Engineer: What is the starting design, and how does it sit?

The target, cytochrome c from Dyadobacter luteus: MKSIILLVVAASTGLAALQSGDNDELAKSISRGRALYQTNCISCHMPEGEGMEAVYPPLAGSDFVQEDSTDKVIRVVKFGVQGEIVVNGQVYNGMMPELGLDSVQVADVINFIKNSWGNESEIKYTTPAMVVKVTK

The starting design, a 68-residue minibinder: DDDDDEEKEAIFNQLVDIAAEEHLALMQEIKELKKKNPDKKEEIIKLGREAAKEHFERMEAIFEFRNQ

Analyst: Two binder helices lie against a largely loop-built surface. On the first, H23 hydrogen-bonds to target Y56, L24 rests on target I42 and S43, and M27 and I30 meet target M52. On the second, I45 and R49 contact target A54, while F56 covers target M95, M96 and P97. Binder K31 forms a salt bridge with target E50, as K34 and K41 do with target E53. All structures and outcomes here come from a prediction model, with no binding measured.

Engineer: Is L24A/F56M/F63I something I'd regret ordering?

Analyst: Probably; predicted binding gets worse, and the binder has no reliable placement. Alanine shortens the side chain facing target I42 and S43, and methionine replaces the ring over target M95 to P97. Either could cost packing, whereas binder F63 only grazed the target.

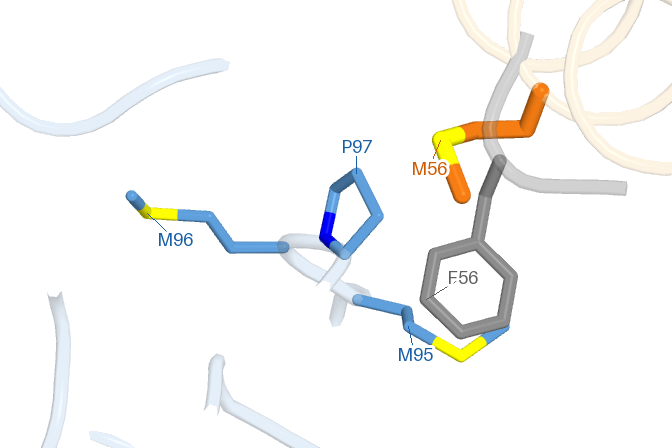
F56M beside target M95, M96 and P97, with the old side chain gray, the new one orange and target residues blue. Here and below, any dashes link polar atoms that lie close in one sampled model; the text goes by what most predictions agree on, which may be fewer bonds.

Engineer: Is the effect of I30V/F56L on affinity positive, negative, or null?

Analyst: Negative, as modelled, with the pose uncertain. Both swaps stay hydrophobic but shrink, perhaps leaving less surface against target M52 and the M95 to P97 stretch.

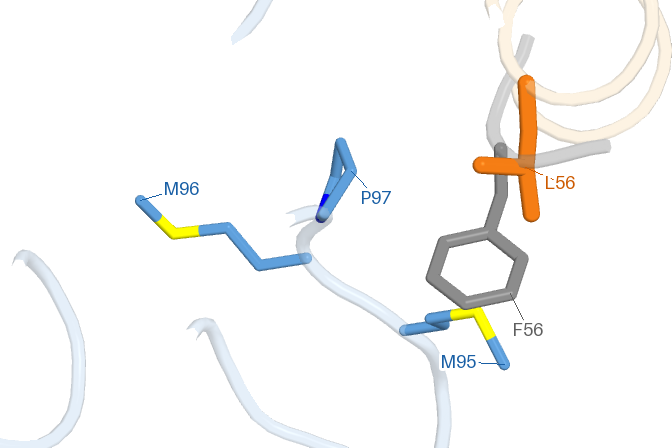
F56L beside target M95, M96 and P97.

Engineer: Does I30L/K31E reduce affinity?

Analyst: Yes, the predicted drop is large, and no dependable pose emerges. Leucine keeps a hydrophobic group for target M52, but glutamate puts a negative charge where lysine paired with target E50. Repulsion is a plausible cause, though the swaps aren't separated.

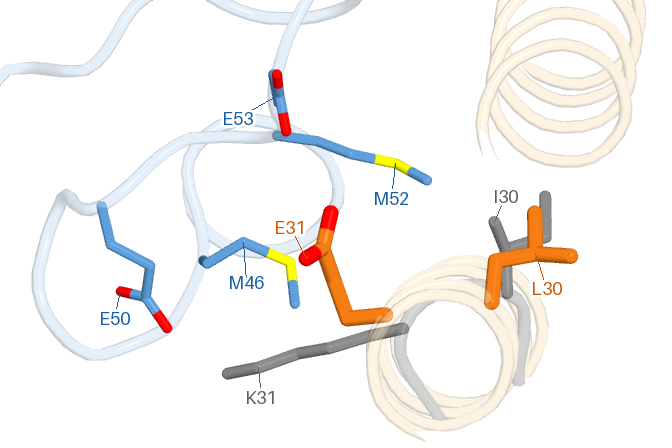
K31E and I30L near target M46, E50, M52 and E53.

Engineer: Would I regret ordering A52M/F63P?

Analyst: No, predicted binding improves greatly, making this the running best. Binder A52 touched only target Y56; the longer, flexible methionine also reaches V55, plausibly filling hydrophobic space. Proline, usually awkward in a helix, makes no lasting contact where F63 brushed target E98 to G100. Neither swap can take sole credit.

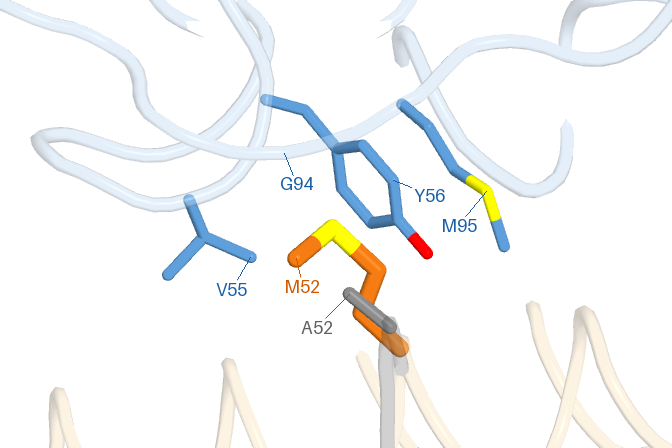
A52M near target V55, Y56, G94 and M95.

Engineer: What is the effect of A20Q/H23I/M52V on top of that?

Analyst: Strongly negative in the prediction, which finds no trustworthy pose. Binder A20 only skimmed target S43, but isoleucine cannot make H23's hydrogen bond to target Y56, and valine may be too short to pack on V55 and Y56 as methionine did.

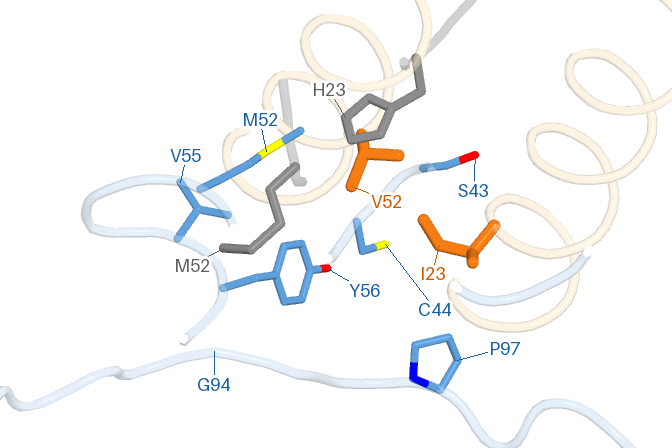
M52V and H23I near target S43, V55 and Y56.

Engineer: Does A20M/L24A weaken binding?

Analyst: Yes, sharply by the model, and the placement is unresolved. Binder L24 sits on target S43 and P47 in the running best. Alanine may give up that packing, while methionine may crowd S43.

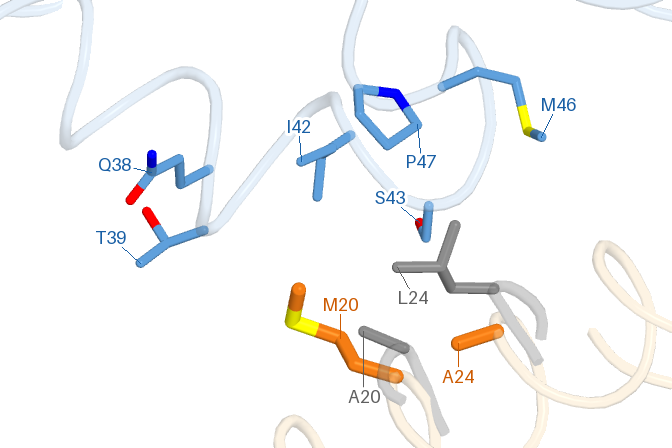
L24A and A20M, overlaid on the earlier pose, near target I42, S43 and P47.

Engineer: Is M27L/P63L an order I'd regret?

Analyst: No, expected binding improves, and it becomes the running best. Binder L27 keeps methionine's contacts with target M46, M52 and Y56 and adds C44, although H23 loses target S43. L63 makes no stable contact, but leucine suits a helix better than proline, so either swap could be helping.

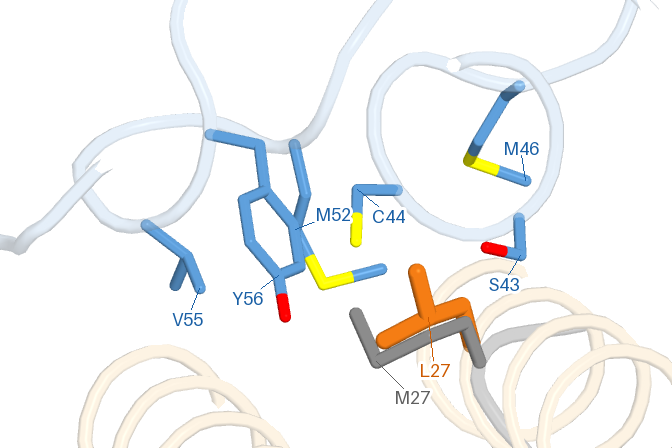
M27L among target C44, M46, M52 and Y56.

Engineer: Which way does L27I/I45A move affinity?

Analyst: Far down, computationally, with no settled pose. Isoleucine branches nearer the backbone than leucine and may fit poorly among target C44, M46, M52 and Y56. Alanine also trims the side chain resting on target A54.

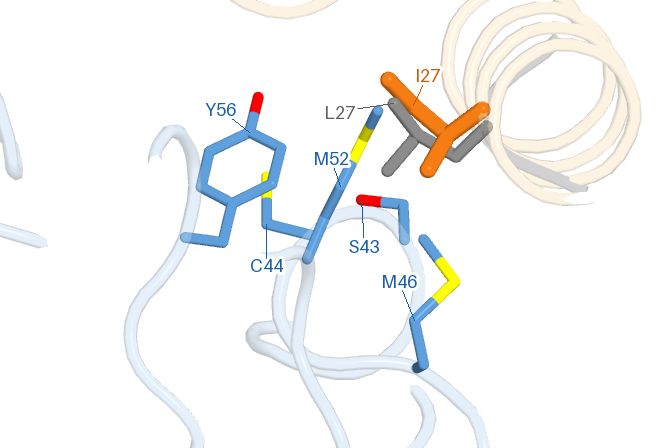
L27I among target C44, M46, M52 and Y56.

Engineer: Does L24N/I45V lower affinity?

Analyst: Yes, the modelled loss is large and the pose doubtful. Asparagine brings a polar amide where leucine now meets target S43 and M46, and valine offers target A54 less surface. Both could weaken hydrophobic packing.

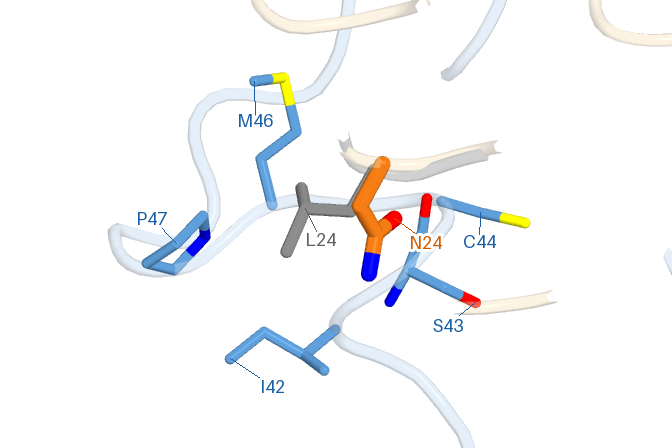
L24N, overlaid on the earlier pose, near target S43, M46 and P47.

Engineer: Would I be sorry to order A20E/L27M/R49D?

Analyst: Probably; predicted binding is much worse, without a credible pose. Position 27 reverts to methionine, and aspartate cannot donate arginine's hydrogen bond to the backbone of target A54. Two new acidic residues may also suit this glutamate-bearing surface poorly.

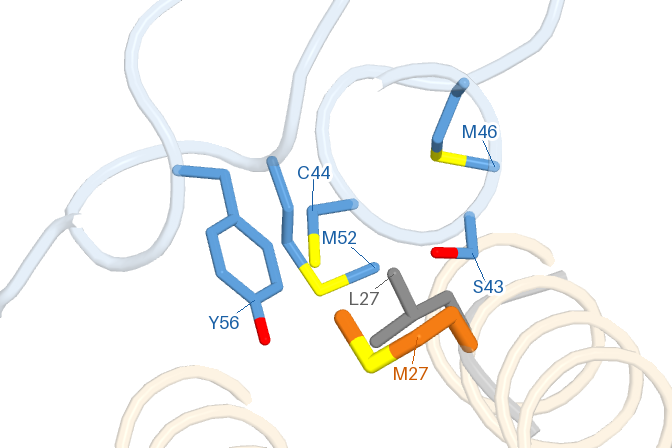
L27M, overlaid on the earlier pose, among target C44, M46, M52 and Y56.

Engineer: Is L24A/G48K positive, negative, or null?

Analyst: Heavily negative as computed, and the binder's position is unclear. Alanine cuts back the side chain on target S43 and M46. Binder G48 lies just within reach of target M52 and V55, where a long, charged lysine may not fit.

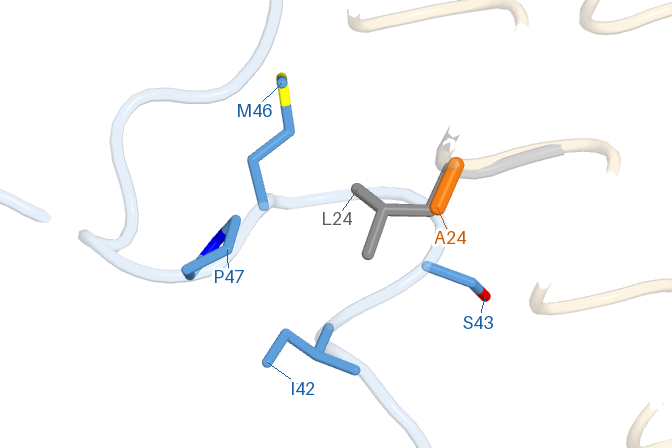
L24A, overlaid on the earlier pose, near target S43, M46 and P47.

Engineer: Does G48M/F56H cost affinity?

Analyst: Yes, a great deal in the prediction, which cannot place the binder confidently. Methionine again adds bulk at the glycine. Histidine keeps a ring for target M95 and P97, but its polarity may suit them less well.

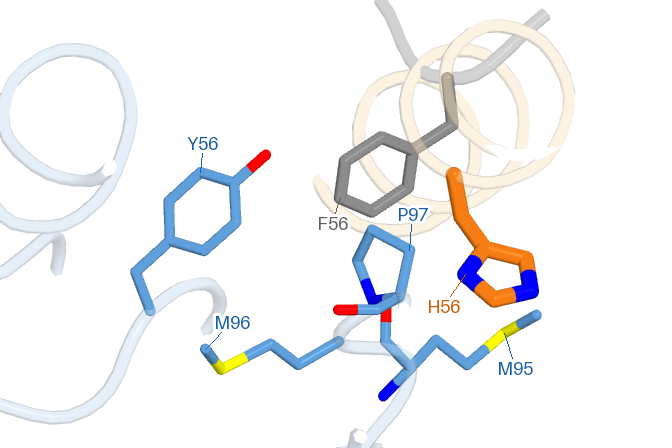
F56H near target Y56, M95 and P97.

Engineer: Would I regret L24F/I30S?

Analyst: Probably; expected binding falls steeply, and no firm pose appears. Phenylalanine enlarges the group facing target S43 and M46, while small, polar serine replaces the isoleucine on target M52. Either crowding or lost packing could explain it.

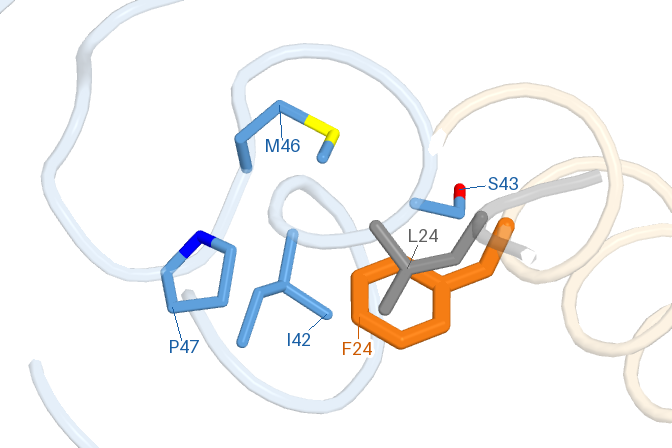
L24F near target S43, M46 and P47.

Engineer: What effect does Q28M/F56L have?

Analyst: Roughly null, as predicted, so the running best stays. Binder M28 packs against target M46 and P47, which glutamine only brushed, while L56 keeps target M95 but loses P97. A gain and a loss may be cancelling.

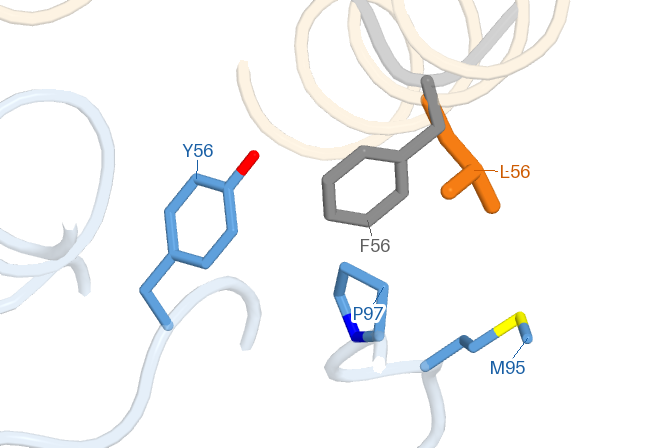
F56L near target Y56, M95 and P97.

Engineer: Does L24A/R49F reduce affinity?

Analyst: Yes, modelled affinity drops a long way. Binder A24 retains target S43 but loses M46. F49 gives up the backbone hydrogen bond to target A54 and only grazes A54 and V55. Both losses could contribute.

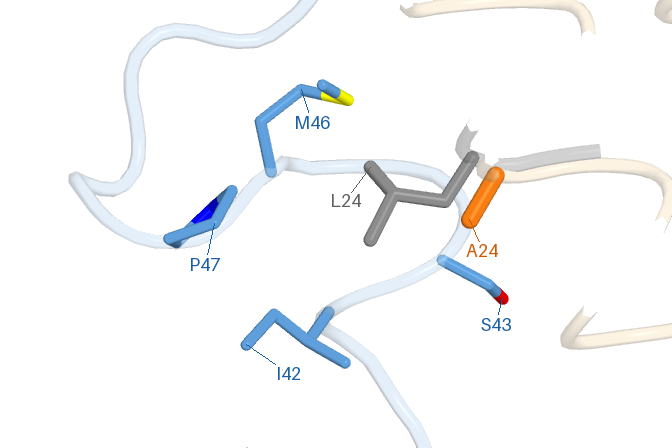
L24A near target S43, M46 and P47.

Engineer: Is L24I/L27M something I'd regret ordering?

Analyst: Probably; computed binding is far worse. Binder I24 trades target M46 for I42 and P47, M27 loses target C44, and F56 loses target M95. Yet binder H23, Q28 and K31 gain target S43, M46 and M52 respectively, so the contacts don't readily explain so large a drop.

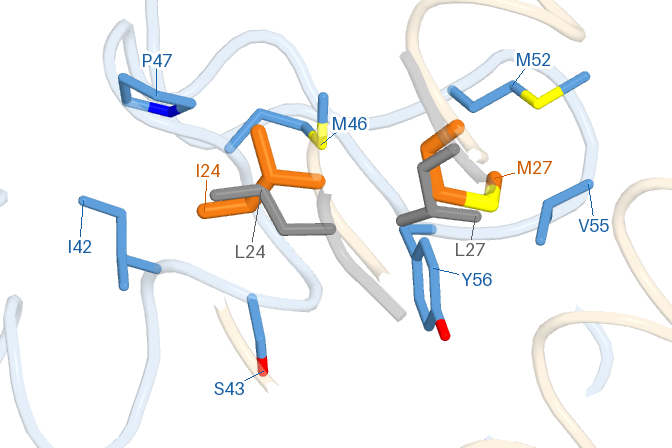
L27M and L24I near target I42, S43, M46, P47, M52 and Y56.

Engineer: Is V16H/L24F/I30L positive, negative, or null?

Analyst: Positive in the prediction, and it becomes the running best. Binder H16 reaches target T39, where valine had no lasting contact. F24 adds target P47 to S43 and M46, and L30 keeps target M52. Binder M52 and K53 pick up target M95, and F56 gains target Q82, though L27 loses C44. Credit can't be divided, but F24 and L30 are tolerated here, which casts suspicion on their earlier partners, I30S and K31E.

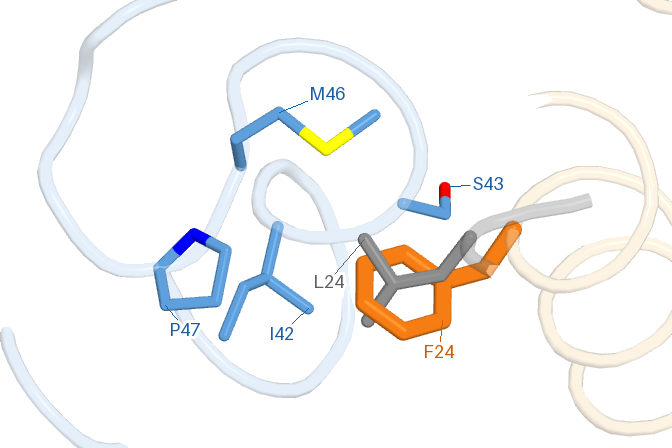
L24F near target S43, M46 and P47.

Engineer: Which design comes out best overall?

Analyst: That one, carrying V16H/L24F/M27L/I30L/A52M/F63L relative to the start. Its predicted binding is far better, and its interface is modelled confidently. In it, binder L63 also rests on target E98, and R66 hydrogen-bonds to the backbone of target G100.

Its sequence: DDDDDEEKEAIFNQLHDIAAEEHFALLQELKELKKKNPDKKEEIIKLGREAMKEHFERMEAILEFRNQ

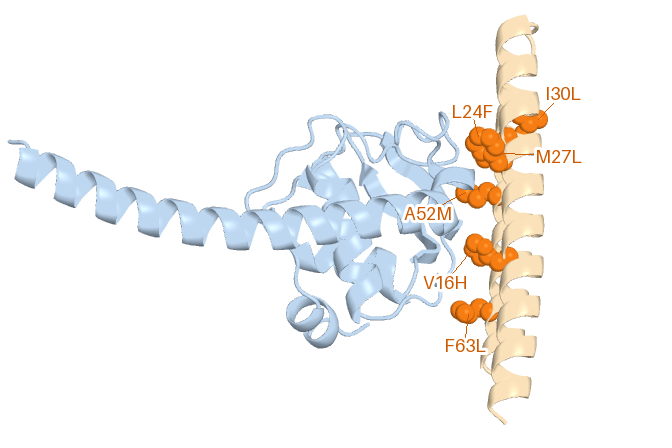
The final complex, with the target pale blue, the binder pale orange and side chains that differ from the start as orange spheres.

Engineer: So what does this target want from a binder?

Analyst: The predictions favor substantial hydrophobic side chains across both helices, though every step combines swaps, so individual preferences are inferences. On the first helix, that means phenylalanine or leucine at 24 for target S43 and M46, leucine at 27 for target M46, M52 and Y56, and leucine or isoleucine at 30 for target M52. On the second, it means isoleucine at 45 for target A54, methionine at 52 for target V55 and Y56, and phenylalanine at 56 for target M95 to P97, although leucine there held level alongside Q28M.

Around that core, the favored design keeps hydrogen bonds from binder H23 and R49, and lysines at 31, 34 and 41 for target E50 and E53. It also places H16 on target T39.

The predictions argue against small or polar side chains at binder 24 and 30, shortening 45 or 52, adding bulk at 20 or 48, and putting acidic residues at 31 or 49.